# A nanobody against a STAS domain protein

The target is a STAS domain-containing protein from Acidobacteriota, and the sequence used here may be a single domain of it. Its binding site combines helical surfaces with neighboring loops and strands.

Target sequence: MLKISVVETHGQRRLVLEGKLAGPWTTEVEKAWRDAGSQLQGRKLIVDLSNVTLISADGKETLVRLMEEGAKFSCGDVLTKHVLKQLAQRDGCKP

Starting nanobody: QVQLQESGGGLVQPGGSLRLSCAASGGTSKTGSMSWVRQAPGEGREWVSSIGLLRGTTFYADSVKGRFTIARDNVKNTLYLLMDSLKSDDTAVYYCAKGGLAGYPETYEHWGQGTQVTVSS

This is the structural model for those sequences.
């Protein structure tokens, strides 16, 4: 189960993912990403992974596709930071 | 600092082909995308195509799908746009860009100077 929400903060639009990034939910993430990128009006778009508890193989593929489109990520723990570093071949999380 | 330089524009007849090049220097990012954007006289900027820097995933505007091909040579740090079946509507200055979100030119951070493509009979 994955919860996807959009939160507007000062200067940012955050696409907040909570739960398991896996299975059929990866398609919903891609759709939400596309929708969230429209009409940013100068805001930064951040994909917030702080409450993601599991990233499956197809979840990792989705993160790579978002990286290819220019996504920036916020991470909540060392495991998630490690996964993004592995996928991006560099530090993949925003501080 | 990222520097981008386009080349390869010119005059071509409808139905013809051109290959645009964009030499990139100064940047080291292996994520994100590079893009082509065009602007016809008196019009706004129109996103054309993007390619991801990590795996080379390609994205195209509907107006160019099936006619244009984006590619990148990682060794030469060069971005290409192969344009086939050109139409008069494709006449524009073509810009190479880097940074931001693919498909959203208002977010792009680095731009080249542009190269003119003219399609006329």
């Amino acid at each position: 189960m994955l919860k996807i929400s959009v939160v507007e903060t000062h200067g940012q639009r955050r696409l907040v993912l909570e739960g398991k990034l896996a299975g059929p939910w990866t398609t919903e993430v891609e759709k939400a990403w596309r929708d969230a990128g429209s009409q940013l009006q100068g805001r930064k778009l951040i994909v917030d992974l702080s409450n993601v508890t599991l990233i499956s193989a197809d979840g990792k593929e989705t993160l790579v596709r978002l990286m290819e489109e220019g996504a920036k990520f916020s991470c909540g723990d060392v495991l998630t930071k490690h996964v993004l570093k592995q996928l991006a071949q560099r530090d993949g999380c925003k501080p | 600092q990222v520097q981008l330089q386009e080349s390869g524009g010119g005059l071509v007849q409808p139905g013809g082909s051109l290959r645009l090049s964009c030499a990139a220097s100064g940047g080291t990012s292996k994520t994100g995308s590079m893009s082509w954007v065009r602007q016809a006289p008196g019009e706004g900027r129109e996103w054309v195509s993007s390619i991801g820097l990590l795996r080379g995933t390609t994205f195209y505007a509907d107006s160019v799908k099936g006619r244009f091909t984006i590619a990148r040579d990682n060794v030469k740090n060069t971005l290409y746009l192969l344009m086939d079946s050109l139409k008069s509507d494709d006449t524009a200055v073509y810009y190479c860009a880097k940074g931001g979100l693919a498909g959203y030119p208002e977010t792009y951070e680095h731009w080249g100077q542009g190269t003119q493509v003219t399609v006329s009979s």

Residues are numbered sequentially along each chain, without an antibody numbering scheme. Every structure and binding outcome described here is computed rather than measured.

In the starting model, the nanobody's CDR2 loop hydrogen-bonds to target E68, CDR1 lies against target M67 and A88, and CDR3 reaches from target E69 across to W33. Each variant is built on the reference, meaning the best design so far, and compared with it. Substitutions carry forward only when a variant becomes the reference.

## K30T

Binder K30, in CDR1, has no steady target contact. Threonine leaves predicted binding about the same. It only grazes target A88 and R90, probably too lightly to matter.

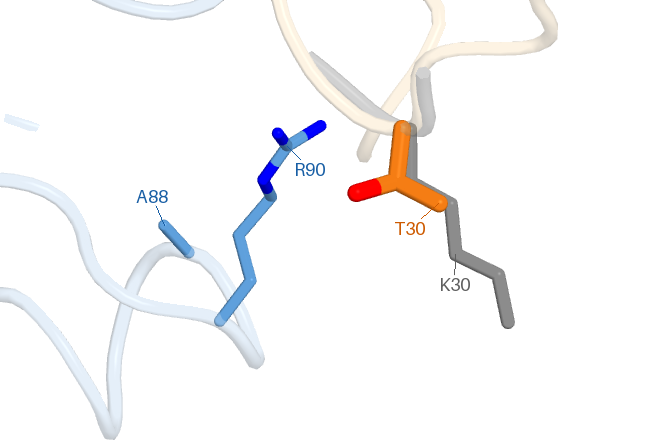
K30T beside target A88 and R90, with the old side chain gray, the new one orange and target residues blue. These views use one predicted model apiece and draw its polar contacts as dashes; the discussion ignores those that don't recur across predictions.

## S29R, G32A and T57S

In CDR1, S29 has no steady partner and G32 shares a backbone hydrogen bond with target M67. In CDR2, T57 hydrogen-bonds to and rests against target E68. The variant is predicted to bind more weakly. It yields no reliable pose, and the loss cannot be assigned to any one substitution.

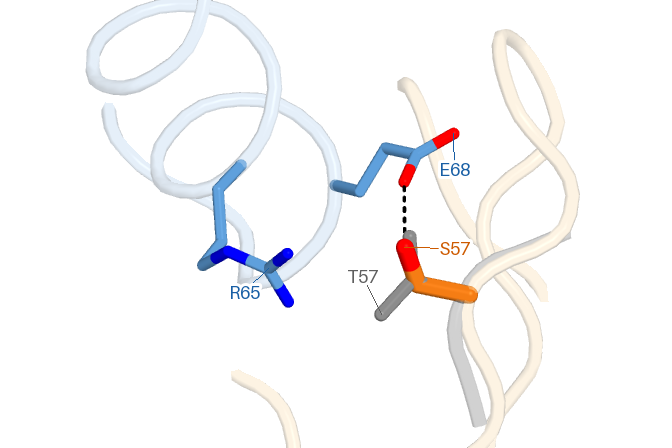
T57S with target R65 and E68.

## T31I, L101F and A102R

Binder T31 lies against target A88. In CDR3, L101 contacts target W33, L45 and G70, while A102 touches target E69 and bonds to its backbone. Together the substitutions are predicted to destabilize the complex greatly. No dependable pose emerges. All three add bulk, so crowding is plausible, but their effects cannot be separated.

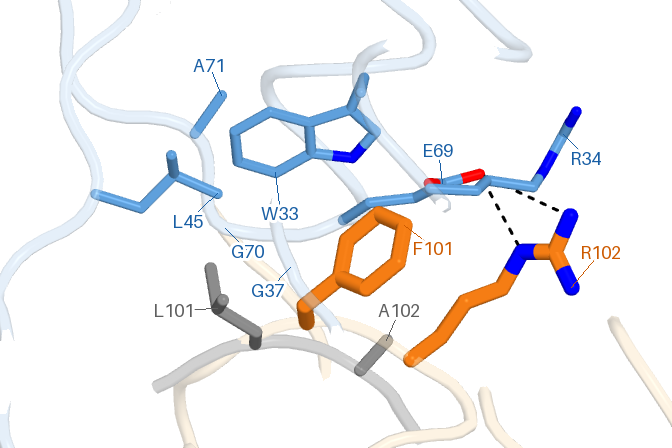
L101F and A102R among target W33, R34, G37, L45 and E69.

## K30D

This substitution reverses the charge of binder K30, which lacks a steady partner. Predicted affinity is essentially unchanged. Aspartate finds no lasting contact either, which may explain the indifference.

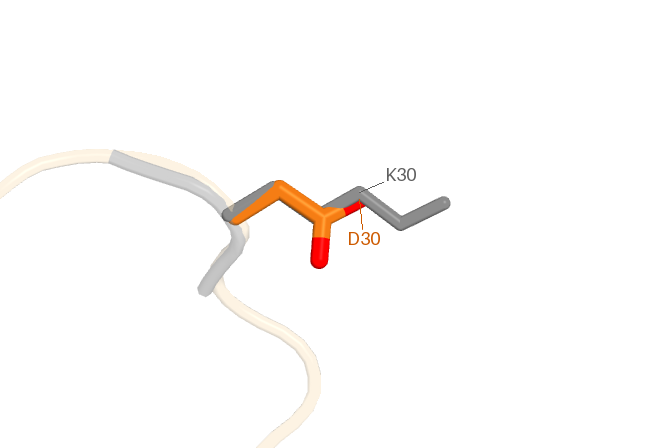
K30D, with no target residue near enough to be drawn.

## S33V

Binder S33, in CDR1, only brushes target E68. Valine is predicted to strengthen binding, and this variant becomes the reference. V33 packs against target E69, although the backbone bond between binder G32 and target M67 disappears. A compact nonpolar group probably covers the glutamate's methylene groups better than serine can.

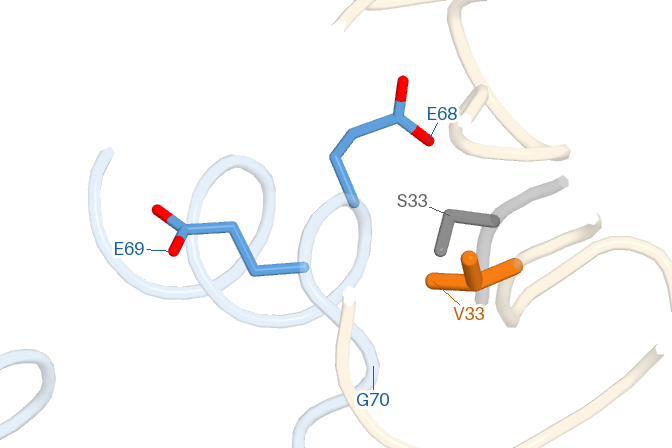
S33V with target E68, E69 and G70.

## T31D

Binder T31 rests on target A88. With aspartate, the complex is predicted to be about as stable as before. D31 forms a salt bridge with target R90, but that gain may be offset by lost packing and the cost of stripping water from charged groups.

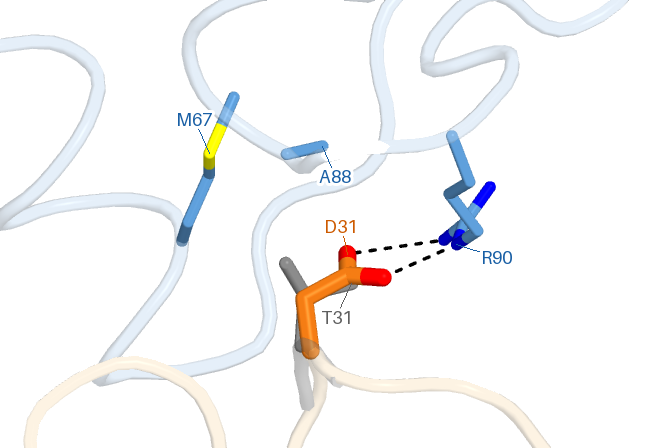
T31D near target M67, A88 and R90.

## V33H

Histidine replaces binder V33, which lies against target E69. The variant is predicted to bind more weakly. H33 only skims target E68 and E69, and binder T57 loses its packing and backbone bond with E68. New contacts from binder T31 and G32 to target M67, and from binder L54 to target E68, apparently do not compensate. The larger, polar ring may shift how the loops sit.

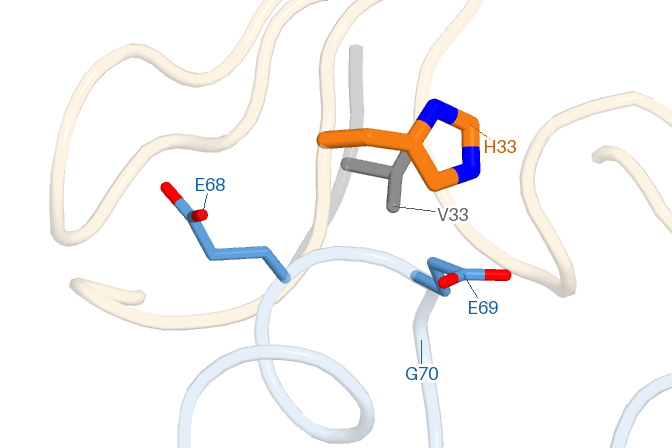
V33H beside target E68, E69 and G70.

## A102P

Binder A102 contacts target E69 and shares a backbone hydrogen bond with it. Proline has little effect on predicted binding. It keeps the packing but loses the bond, consistent with its lack of an amide hydrogen. Either the bond contributes little or a stiffer loop makes up for it.

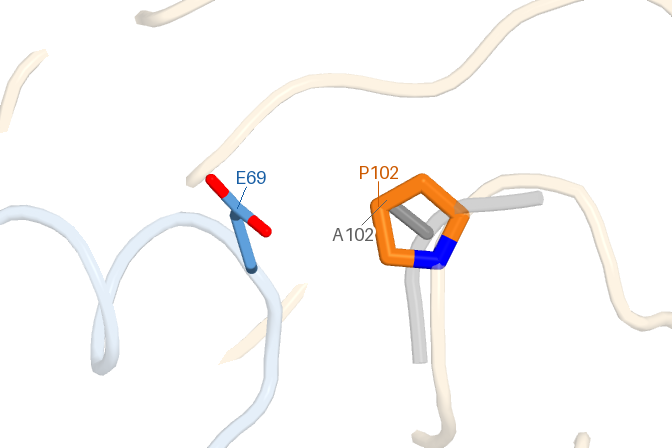
A102P next to target E69.

## L101Q

In the reference, binder L101 sits against target W33 and G70. Glutamine is predicted to weaken binding. It still reaches target W33 and touches L45, but a polar amide probably suits these hydrophobic neighbors less well than leucine does.

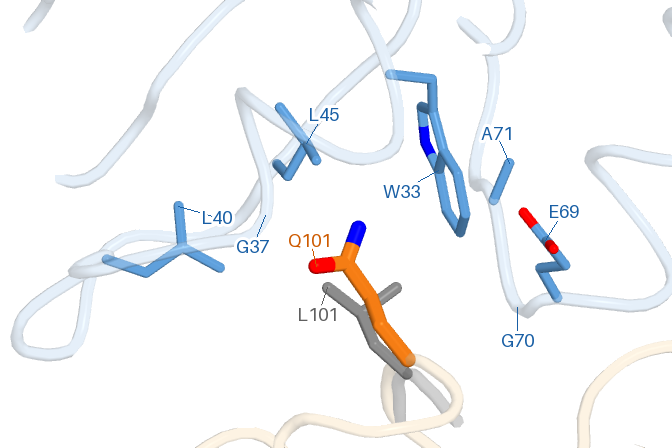
L101Q among target W33, L40, L45 and G70.

## G100T

Binder G100, in CDR3, makes only glancing contact with target E69 and G70. Threonine is predicted to weaken binding sharply. The variant cannot be placed reliably. The loop may need glycine's small size or its unusual backbone freedom.

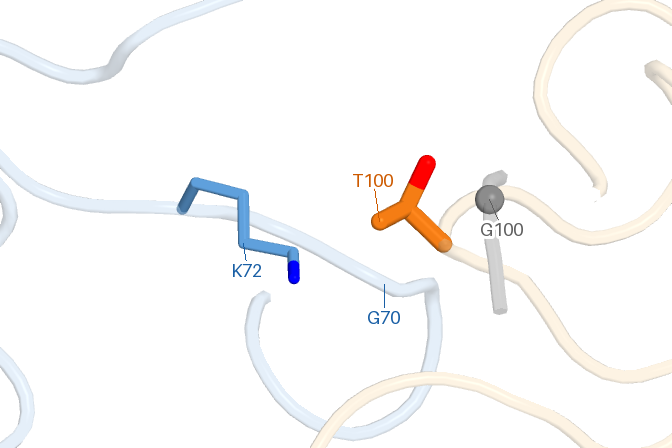
G100T laid onto the earlier design's pose, near target G70 and K72.

## G32R

Binder G32 now only brushes target M67. The arginine variant is predicted to bind far more weakly. Its pose is uncertain, but a long, charged side chain may simply have no room where CDR1 approaches the target.

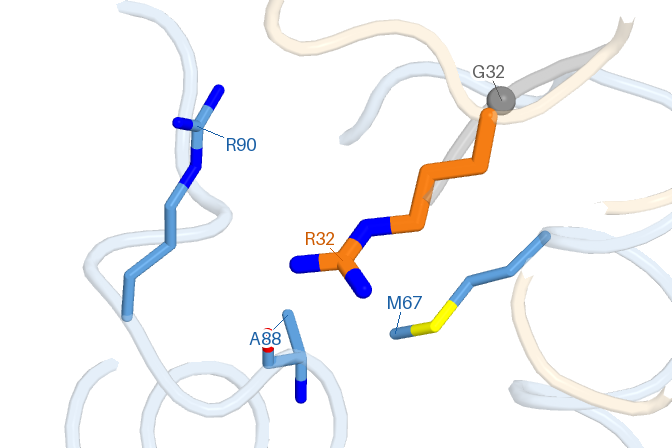
G32R laid onto the earlier design's pose, near target M67, A88 and R90.

## G56I

Binder G56, in CDR2, hydrogen-bonds through its backbone to target E68. Isoleucine is predicted to destabilize the complex severely. No trustworthy pose results. One possibility is that a side chain branched next to the backbone distorts the turn around E68.

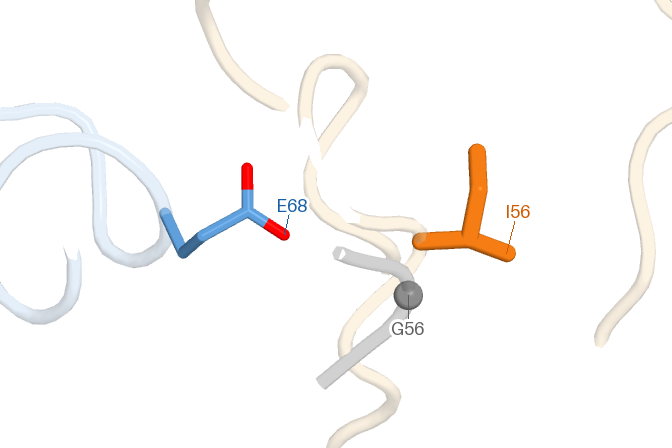
G56I with target E68.

## L54N

Binder L54 also offers a backbone hydrogen bond to target E68. With asparagine, the nanobody is predicted to bind much more weakly, and its placement is unresolved. Asparagine could in principle make the same bond, which suggests that leucine's hydrophobic side chain helps seat or shape the loop.

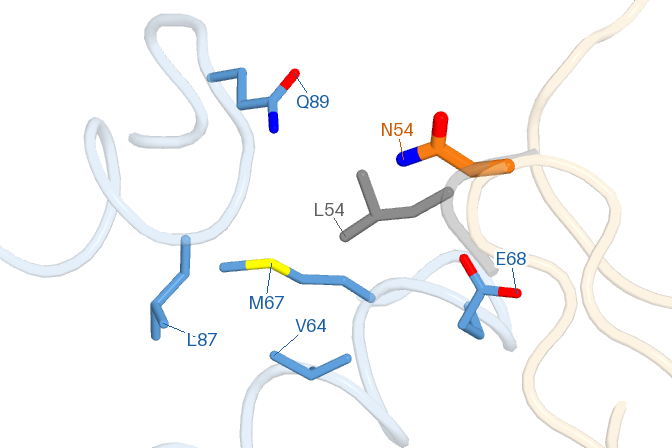
L54N among target V64, M67, E68 and L87.

## Y104R

In the current reference, Y104 of CDR3 only grazes target G37. The arginine variant is predicted to bind more tightly and becomes the reference. R104 hydrogen-bonds to the backbone of target R34 and G37 and lies along G37 and S38. Its flexible chain and positively charged tip probably suit the carbonyl oxygens exposed where this helix ends.

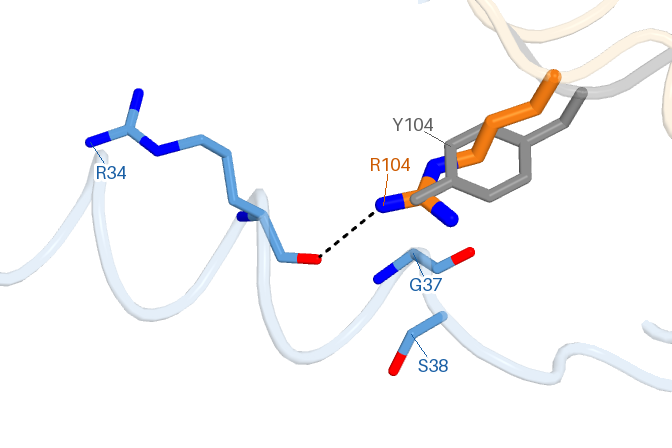
Y104R with target R34, G37 and S38.

## L101F

Phenylalanine, this time alone, replaces binder L101 against target W33 and G70. It is predicted to weaken binding greatly. The ring keeps those partners and adds target L40 and L45, while binder R104 loses its packing against target S38. The added contacts do not explain the loss, though a rigid ring may wedge CDR3 out of position.

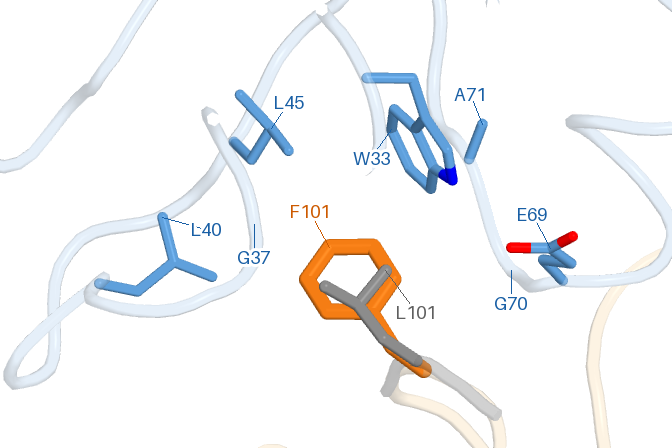
L101F among target W33, L40, L45 and G70.

## K30D, V33P and Y108F

Binder K30 now lightly touches target A88 and R90, binder V33 rests on target E69, and Y108 of CDR3 has no steady partner. The combination is predicted to stabilize the complex and becomes the reference.

D30 forms a salt bridge with target K72 and a backbone hydrogen bond to target R90. P33 covers target E69 and G70, while F108 remains without a contact. Elsewhere, binder T31 moves from target A88 to R90, binder L53 gains a backbone bond to target E68, and binder L54 settles against target M67. A reseated CDR1 is a plausible cause, but no substitution can be credited individually, and K30D alone was neutral in an earlier background.

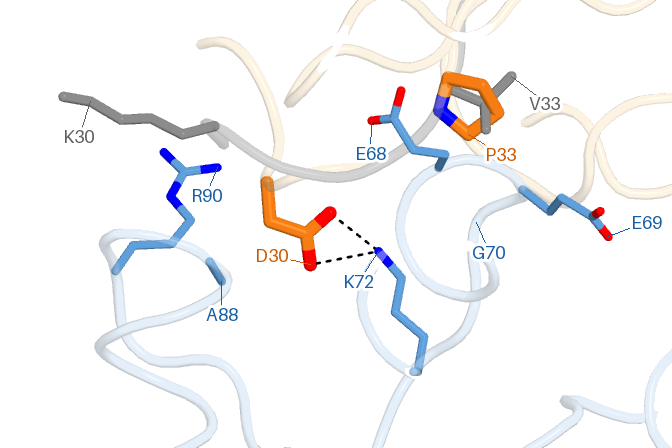
V33P and K30D with target E69, G70, K72 and R90.

## S29Y

Binder S29 makes marginal contact with target R90. Tyrosine is predicted to leave binding much as it is. It too only brushes R90, and binder T31 loses its packing there. The position seems peripheral enough to accept a ring without benefit.

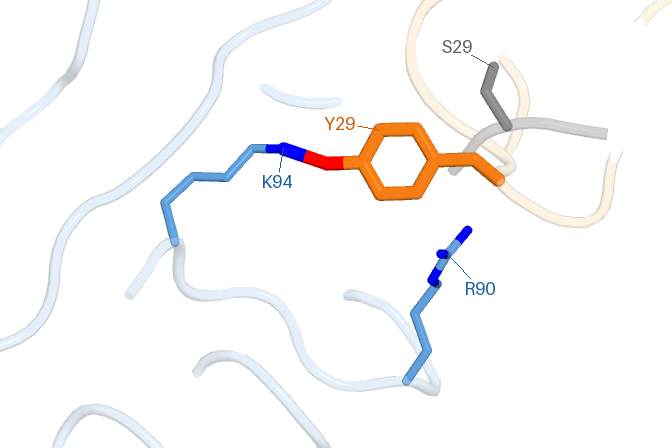
S29Y near target R90 and K94.

## G56L

Leucine replaces binder G56, whose backbone bonds to target E68. Predicted binding holds steady, and the bond survives. Glycine is therefore not essential here. Leucine branches farther from the backbone than isoleucine and may fit the turn more easily, although the two were tested on different references.

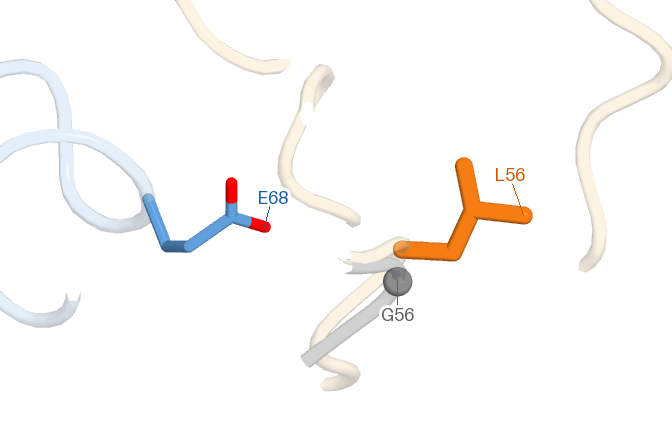
G56L with target E68.

## The final design

The best design carries K30D, S33P (by way of valine), Y104R and Y108F. It is predicted to bind far more tightly than the starting nanobody, with moderate confidence in the modelled interface.

Final sequence: QVQLQESGGGLVQPGGSLRLSCAASGGTSDTGPMSWVRQAPGEGREWVSSIGLLRGTTFYADSVKGRFTIARDNVKNTLYLLMDSLKSDDTAVYYCAKGGLAGRPETFEHWGQGTQVTVSS

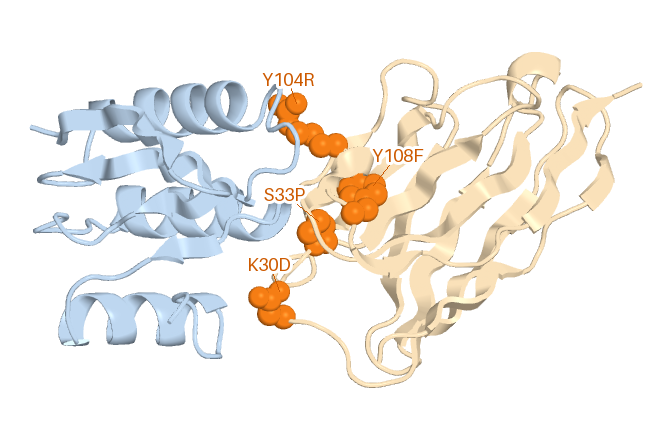
The whole final complex, with the target pale blue, the binder pale orange and side chains that differ from the start as orange spheres.

## What the target wants from a binder

The predictions favor a CDR2 whose backbone, from L53 to T57, surrounds target E68 with hydrogen bonds. Binder R55 pairs with target E61 and binder F59 rests on target E69, though neither was varied. Around this core they favor leucine at binder position 54, a compact nonpolar residue at 33 against target E69, leucine at 101 against target W33, and arginine at 104 to meet the helix end. Aspartate at binder position 30 reaches target K72 in the final combination but brings no predicted gain alone.

The predictions disfavor polar amides at binder positions 54 and 101, phenylalanine at 101, histidine at 33 and isoleucine at 56. Binder G32 and G100 are best kept, since the replacements tried suggest that even lightly contacting glycines can matter to the fit.